The starting design is a 64-residue minibinder of three helices, set against a group of strands and a neighboring loop on an acyl-CoA thioesterase from Thermosyntropha. All structures and binding outcomes described here are computed, not measured.

Target sequence: MSAYERIAPELYAYICNTVSDTPFYNLIGINLERIEKGHAVLSVWPKEDHLNPLGMVHGGLVVTLADAAMGNAIRSMGIKGVTADITVSFISPPPLGVKIEAEGRVLKAGQNLIFAEAEVWAEKKLIAKSQGTFFKTGEISLG

Starting design: MKQSILETARRVVEYLTEEPDGAEQAIELAQKAKASLTPEEAVELFEAIAEAEDEYEEEERRRQ

Predicted starting complex, target first:
Amino acid sequence: MSAYERIAPELYAYICNTVSDTPFYNLIGINLERIEKGHAVLSVWPKEDHLNPLGMVHGGLVVTLADAAMGNAIRSMGIKGVTADITVSFISPPPLGVKIEAEGRVLKAGQNLIFAEAEVWAEKKLIAKSQGTFFKTGEISLG
Amino acid sequence: MKQSILETARRVVEYLTEEPDGAEQAIELAQKAKASLTPEEAVELFEAIAEAEDEYEEEERRRQ
């Protein structure tokens, strides 16, 4: 059983719809796998379009996925936020053809500053660890 | 918790609450402090910031 709390159904639907409708997520191929209060798992399948000039999966793909996971973990708390910083430690290169997943979680959400972390995995292999500072710009209003 | 973390948290909140355009300075100060902290200490810093924000809000409410 998940240790994470479920979010309100209307917030869940909102996040699912906005992830599927975001042009940048569609451009990269990012999908939502799970979302719970303060916790999000997003994924992408590395393809030829994600390669750097050396033919390896671009580090920017991993950074993008980690940021999206932390950002959506924040949205799952009903918070609008923008990235102030992100740090990524690259541990292992992601293989082509293996789905990578970023697991983001909010560590602390204050009135203005939010601290979050993410881990990026290819199946059971740790690809990267990340931390980020986010600035709260408002609350998500669903009517 | 280290005294330097508490002092930094107070300074961050001063920027957020007492300076007209202090959000950028608050973010920068928190980022600089975080860069020299362990992950556990960074959580403590952000906890201290949040607590100081709550205390500020509580004090403002008492004055009204």

On the binder's second helix, Ala23 and Ile27 rest on target Phe135, while Gln31 and Lys34 engage target Asp85. The third helix lays Phe46 across the strands bearing target Lys108, Leu113 and Phe115, and its Glu53 meets the target loop at Gln111 and Asn112. Leu16, on the first helix, also reaches that loop. Edits always refer to binder residues. Each candidate is compared with the reference, the best design so far, which is initially the starting design.

Candidate 1 changes proline 39 to asparagine, alanine 42 to leucine and glutamate 53 to lysine. Pro39 grazes target Phe115, Ala42 packs against it, and Glu53 hydrogen-bonds to the backbone of target Gln111 and Asn112. The candidate scores far below the reference, and no reliable binding mode emerges. Lysine cannot accept hydrogen bonds as a carboxylate does, which may cost the hold on the loop, although the other edits could contribute.

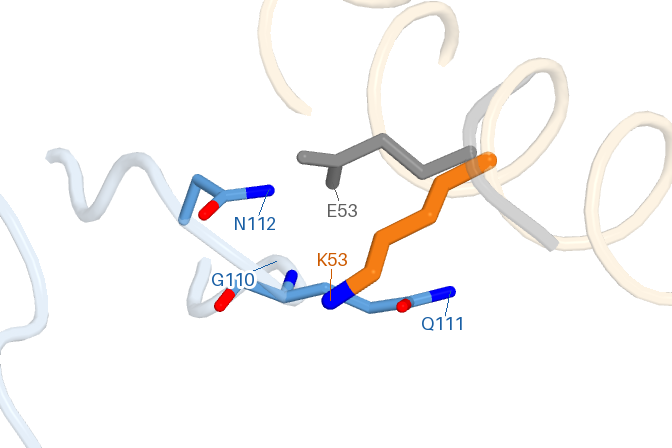
Glutamate 53 to lysine, overlaid on the reference pose near target Gly110, Gln111 and Asn112, with the old side chain gray, the new one orange and target residues blue. Dashes in these pictures mark polar contacts in a single prediction; only those that persist from model to model count as bonds in the text.

Candidate 2 changes phenylalanine 46 to tyrosine and alanine 50 to valine. Phe46 contacts target Lys108, Leu113, Ile114, Phe115 and Thr133, whereas Ala50 only brushes Lys108 and Gly110. This pair is predicted to bind much worse. Tyr46 shifts toward target Leu107 and hydrogen-bonds to Gln131, and Val50 meets Gly110. Meanwhile, binder Ile27, Gln31 and Lys34 each give up a contact, suggesting that the second helix becomes less well seated.

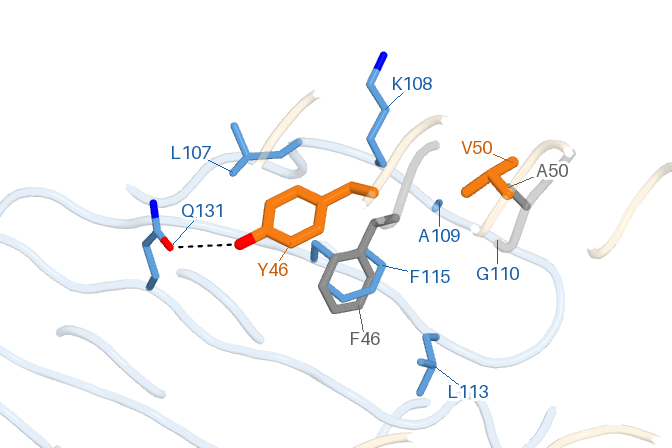
Phenylalanine 46 to tyrosine and alanine 50 to valine, with target Leu107, Lys108, Gly110, Phe115 and Gln131.

Candidate 3 changes lysine 34 to leucine, proline 39 to aspartate and glutamate 53 to tyrosine. Lys34 forms a salt bridge with target Asp85, hydrogen-bonds to Thr133 and leans on Phe115. Pro39 lies at the edge of Phe115, and Glu53 holds the loop. The candidate ranks far lower and cannot be placed on the target with confidence. Losing charged contacts on two helices at once is a plausible cause.

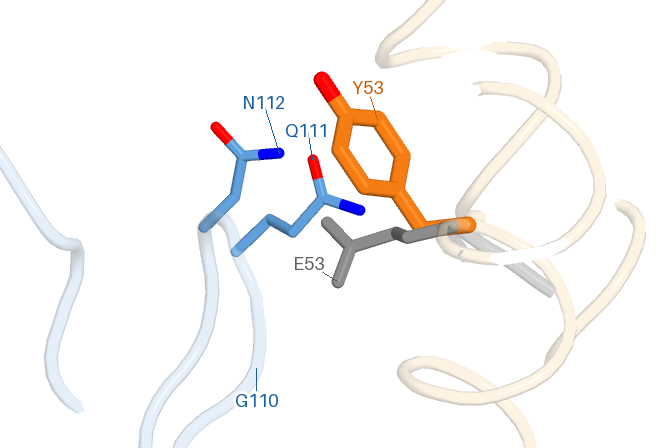
Glutamate 53 to tyrosine, overlaid on the reference pose beside target Gly110, Gln111 and Asn112.

Candidate 4 changes alanine 30 to isoleucine and alanine 50 to valine. Both alanines make only marginal contact, the first with target Leu113 and the second with Lys108 and Gly110. The combination is computed to be favorable and becomes the reference. Ile30 packs against target Phe115, and Val50 against Ala109 and Gly110. Larger branched side chains probably fill space that the alanines leave open. Val50 also appears in candidate 2, so its presence does not guarantee a gain.

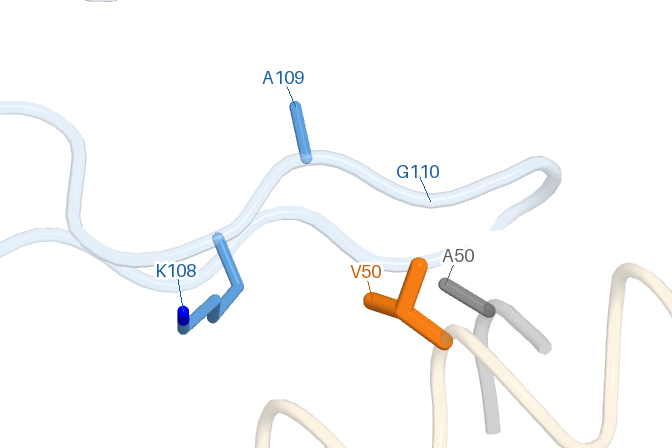
Alanine 50 to valine, with target Lys108, Ala109 and Gly110.

Candidate 5 changes lysine 34 to glutamine, proline 39 to arginine and phenylalanine 46 to tyrosine. In the reference, Lys34 pairs with target Asp85 and hydrogen-bonds to Gln131, Pro39 has no persistent contact, and Phe46 lies on Leu107, Lys108, Phe115 and Gln131. The candidate scores above the reference, and all three edits are carried forward. Gln34 keeps the bond to Gln131 but not the salt bridge, while Arg39 forms a new salt bridge with target Glu117. Tyr46 preserves the ring's packing and adds a hydrogen bond to Gln131. The contrast with candidate 2 suggests that the value of Tyr46 and Val50 depends on the residues around them.

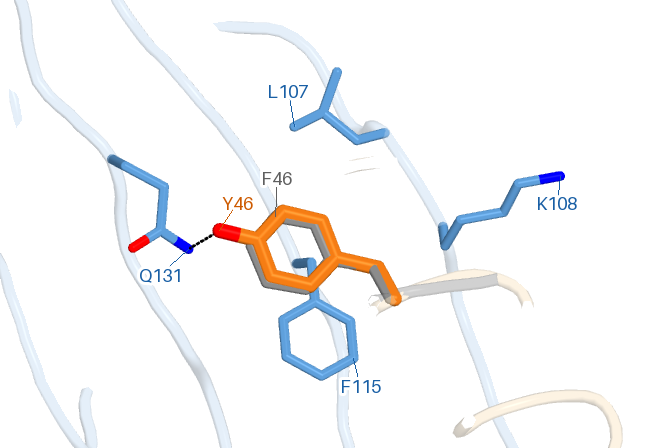
Phenylalanine 46 to tyrosine, among target Leu107, Lys108, Phe115 and Gln131.

Candidate 6 changes tyrosine 15 to isoleucine, glutamine 31 to arginine and glutamate 47 to aspartate. Tyr15 makes no lasting target contact, Gln31 hydrogen-bonds to target Asp85, and Glu47 forms a salt bridge with Lys108. The candidate ranks about level with the reference, which is retained. Ile15 stays off the interface, Arg31 pairs with Asp85, and Asp47 keeps the bridge to Lys108. Binder Leu16 and Ile27 gain packing while Tyr46 loses its contact with Lys108, so the effects may offset one another.

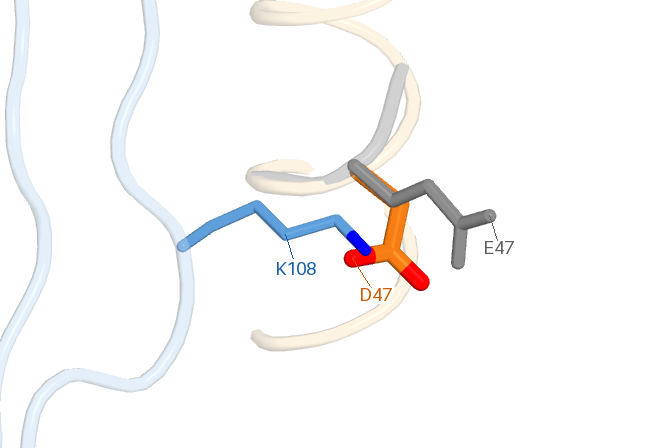
Glutamate 47 to aspartate, beside target Lys108.

Candidate 7 changes glutamate 14 to threonine and lysine 32 to arginine, on the first and second helices. Neither original residue has a consistent partner on the target. Predicted binding is essentially unchanged, and the edits are set aside. The new side chains also stay clear of the target, which probably explains the lack of effect.

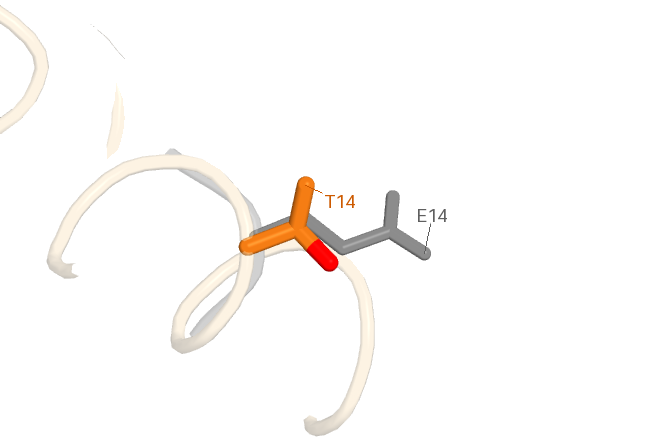
Glutamate 14 to threonine, with no target residue near enough to draw.

Candidate 8 changes isoleucine 27 to lysine, glutamate 47 to glycine and valine 50 to isoleucine. Ile27 rests on target Ala84 and Phe135, Glu47 pairs with Lys108, and Val50 contacts Ala109 and Gly110. Together the edits are computed to be strongly unfavorable. Lys27 lies against Ala84 and Asp85 but leaves Phe135, Gly47 loses the salt bridge, and Ile50 keeps valine's partners. The lost packing and charge pair are likely causes, and glycine may also loosen the helix.

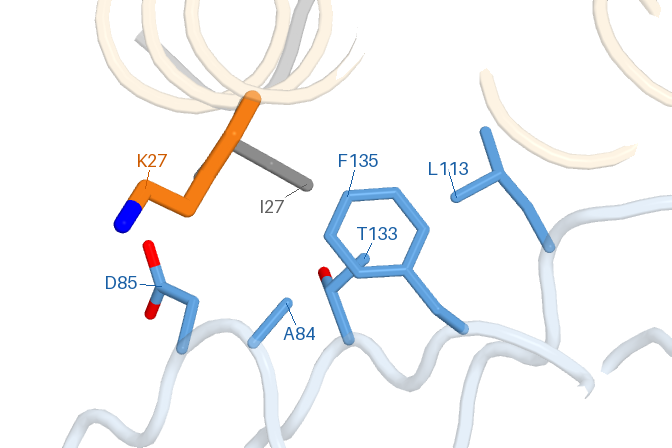
Isoleucine 27 to lysine, with target Ala84, Asp85, Leu113, Thr133 and Phe135.

Candidate 9 changes arginine 39 to lysine, tyrosine 46 to tryptophan and glutamate 57 to aspartate. Arg39 pairs with target Glu117, Tyr46 sits on the strands and hydrogen-bonds to Gln131, and Glu57 touches Gln111. Although each edit stays within a chemical class, the candidate scores far below the reference. Lys39 and Asp57 keep their predecessors' contacts. Trp46 packs on the same residues but lacks the hydrogen bond, and binder Ile49 comes away from target Phe115. The larger ring may crowd this part of the interface.

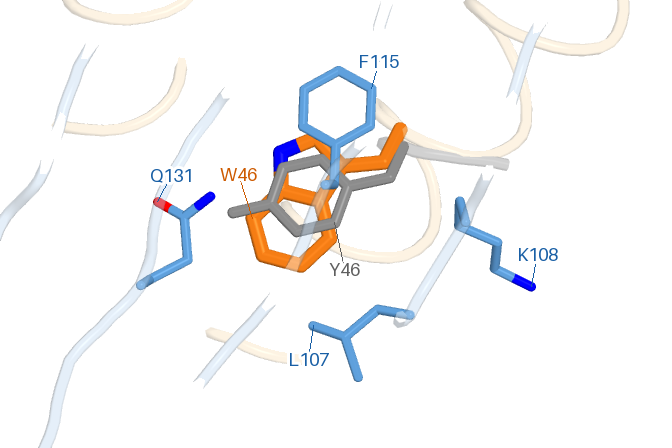
Tyrosine 46 to tryptophan, among target Leu107, Lys108, Phe115 and Gln131.

Candidate 10 changes valine 43 to leucine and glutamate 57 to alanine. Val43 just reaches target Leu107, and Glu57 lies against Gln111. The result scores on a par with the reference and is not adopted. Leu43 packs properly against Leu107, while Ala57 all but loses Gln111. A small gain may cancel a small loss, or neither contact may matter much.

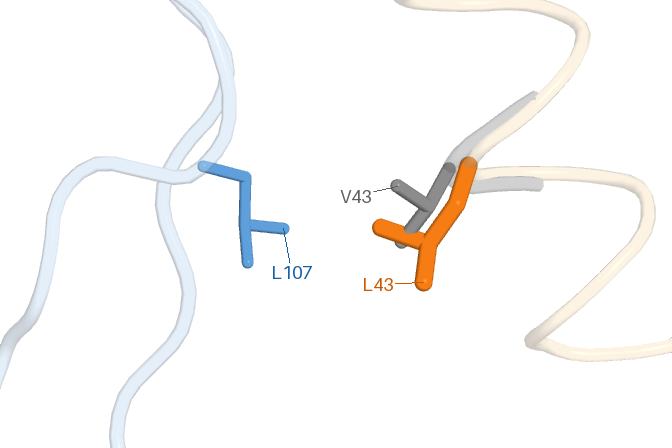
Valine 43 to leucine, beside target Leu107.

Candidate 11 changes isoleucine 27 to phenylalanine, tyrosine 46 to valine and glutamate 47 to aspartate. Ile27 covers target Ala84 and Phe135, Tyr46 spans Leu107, Lys108, Phe115 and Gln131, and Glu47 pairs with Lys108. Binding is predicted to be far worse, with no dependable placement of the binder. Asp47 is tolerated in candidate 6, so suspicion falls on the other edits. Valine probably cannot cover the surface that the tyrosine ring occupies, and phenylalanine may be too bulky at position 27.

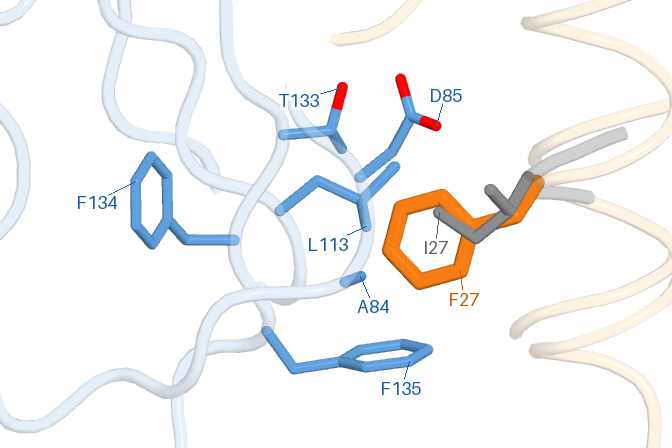
Isoleucine 27 to phenylalanine, with target Ala84, Asp85, Leu113, Thr133, Phe134 and Phe135.

Candidate 12 changes isoleucine 27 to phenylalanine, isoleucine 49 to proline and glutamate 53 to leucine. Ile27 contacts target Ala84 and Phe135, Ile49 contacts Phe115, and Glu53 hydrogen-bonds to the backbone from Gln111 to Leu113 and to the Asn112 side chain. The candidate ranks far lower, and its position on the target is unresolved. Proline is likely to disrupt the third helix, and a leucine side chain cannot hydrogen-bond to the loop. With these liabilities present, the role of Phe27 remains uncertain.

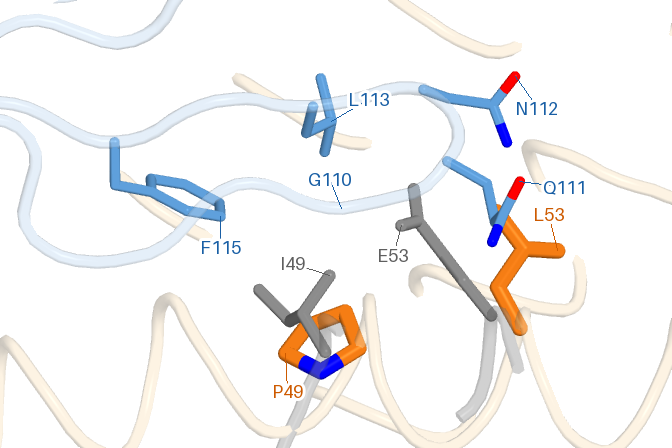
Glutamate 53 to leucine and isoleucine 49 to proline, overlaid on the reference pose with target Gly110 to Leu113 and Phe115.

Candidate 13 changes glutamine 31 to arginine and glutamate 47 to aspartate, repeating candidate 6 without its first-helix edit. Gln31 hydrogen-bonds to target Asp85, and Glu47 pairs with Lys108. The computed outcome is neutral, so the reference stands. Arg31 forms a salt bridge with Asp85, and Asp47 maintains the one with Lys108. Binder Ile27 gains contact with Asp85, but Gln34 loses its bond to target Gln131, perhaps an even exchange.

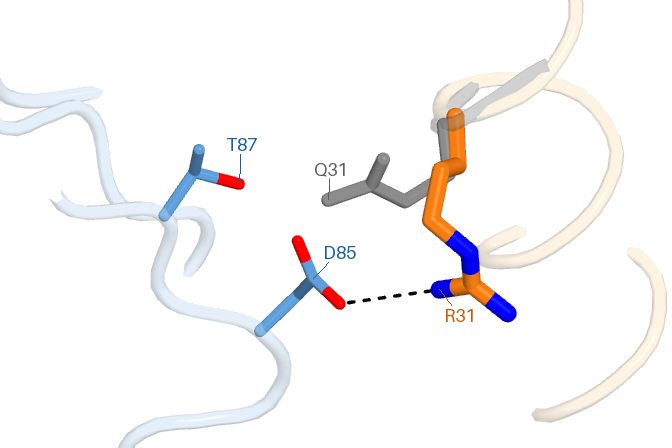
Glutamine 31 to arginine, near target Asp85 and Thr87.

Candidate 14 changes glutamate 28 to serine, glutamine 31 to arginine and valine 43 to leucine. Glu28 has no stable target contact, Gln31 bonds to target Asp85, and Val43 skims Leu107. This candidate is predicted to bind better and becomes the reference. Ser28 remains off the interface, Arg31 pairs with Asp85 and packs against it and Thr87, and Leu43 settles on Leu107. The hydrogen bonds from binder Gln34 to Gln131 and from Glu53 to the Asn112 side chain are lost. Arg31 and Leu43 each appear in neutral candidates, so the gain may need both, or the removal of a negative charge near Arg31; no variant separates these possibilities.

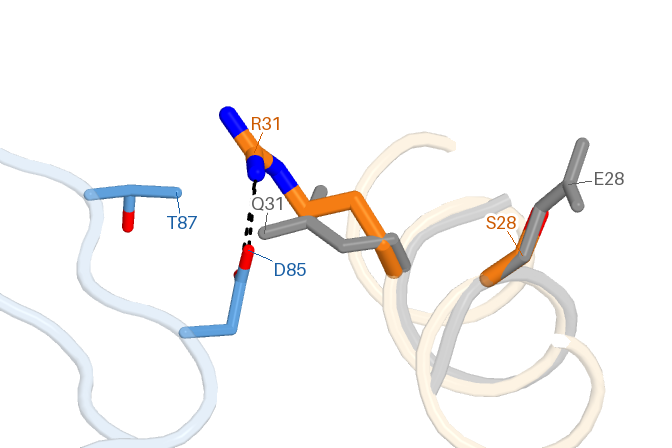
Glutamine 31 to arginine and glutamate 28 to serine, with target Asp85 and Thr87.

Candidate 15 changes leucine 6 to proline and arginine 39 to alanine. Leu6, in the first helix, does not engage the target, whereas Arg39 forms the salt bridge with target Glu117. The pair scores below the reference. Neither new residue makes a sustained target contact. The missing bridge is a likely cause, though proline may also disturb the binder's fold.

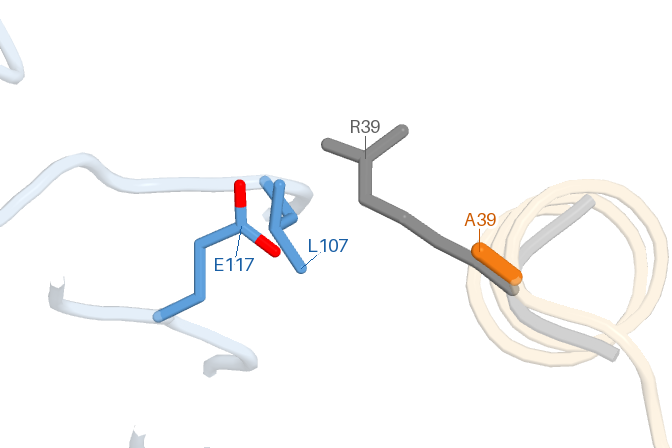
Arginine 39 to alanine, with target Leu107 and Glu117.

Candidate 16 changes alanine 23 to tryptophan, leucine 43 to aspartate and valine 50 to tyrosine. Ala23 touches target Phe135, Leu43 touches Leu107, and Val50 lies on Lys108 and Gly110. The set is computed to be highly unfavorable. Trp23 spreads over Ala84, Leu113 and Phe135, and Tyr50 adds Ala109, but binder Ile27 loses Phe135 and Asp43 abandons Leu107. The large rings may disturb the fit despite their extra contacts, and a carboxylate is a poor partner for leucine.

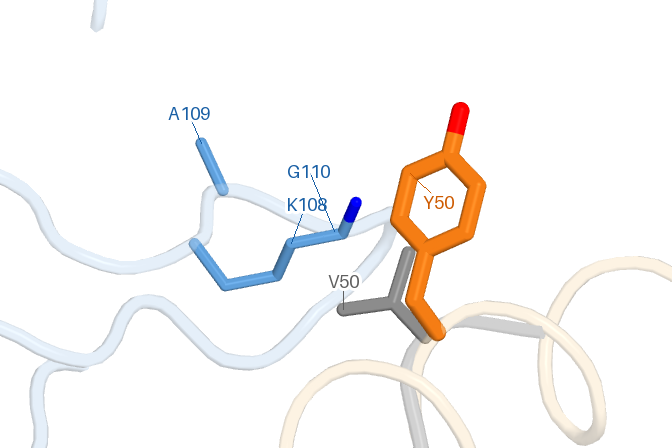
Valine 50 to tyrosine, with target Lys108, Ala109 and Gly110.

Candidate 17 changes leucine 16 to asparagine, arginine 31 to asparagine and glutamate 53 to aspartate. Leu16 packs against target Leu113, Arg31 engages Asp85 and Thr87, and Glu53 bonds to the backbone from Gln111 to Leu113. The candidate ranks well below the reference, by a large margin. Asn16 makes only glancing contacts, Asn31 offers Asp85 a hydrogen bond in place of the salt bridge, and Asp53 engages Asn112 alone. Aspartate keeps the charge but seems too short to span the loop, although all three losses may contribute.

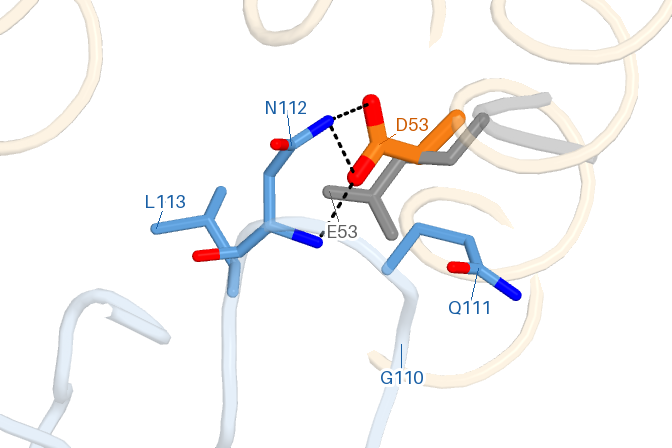
Glutamate 53 to aspartate, with target Gly110, Gln111, Asn112 and Leu113.

The best design overall is candidate 14, which ranks far higher than the starting design and has a confidently predicted interface. It carries Ile30 and Val50 from candidate 4, Gln34, Arg39 and Tyr46 from candidate 5, and its own Ser28, Arg31 and Leu43.

Final design: MKQSILETARRVVEYLTEEPDGAEQAISLIRKAQASLTREEALELYEAIVEAEDEYEEEERRRQ

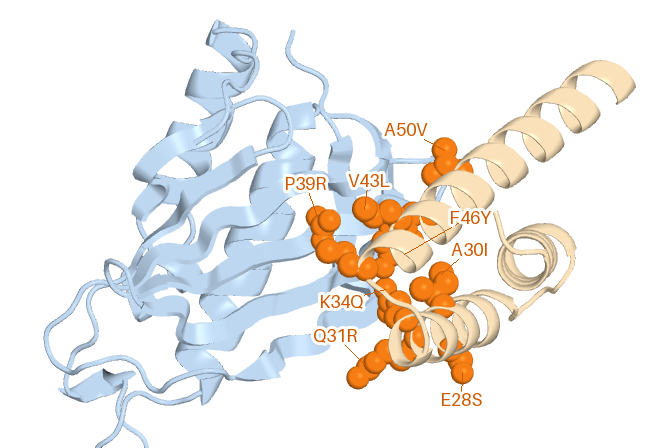
The whole final complex, with the target pale blue, the binder pale orange and side chains that differ from the starting design as orange spheres.

Although these edits are always tested in groups, the predictions favor a nonpolar center bordered by matched charges. Medium aliphatic side chains suit that center: binder Leu16 on target Leu113, Ile27 on Ala84 and Phe135, Ile30 and Ile49 on Phe115, Leu43 on Leu107, and Val50 beside Gly110. Position 46 appears to need a six-membered aromatic ring, with tyrosine also able to bond to target Gln131 in a suitable background. At the border, the favored pattern is arginine at positions 31 and 39, facing target Asp85 and Glu117, and either acidic residue at 47, facing Lys108. Glutamate is preferred at 53 for the backbone of target Gln111 to Leu113, and every candidate that replaces it ranks far lower. The predictions argue against bulky rings at 23, 27 and 50, tryptophan or valine at 46, polar or charged residues at 16, 27 and 43, and proline or glycine within the helices.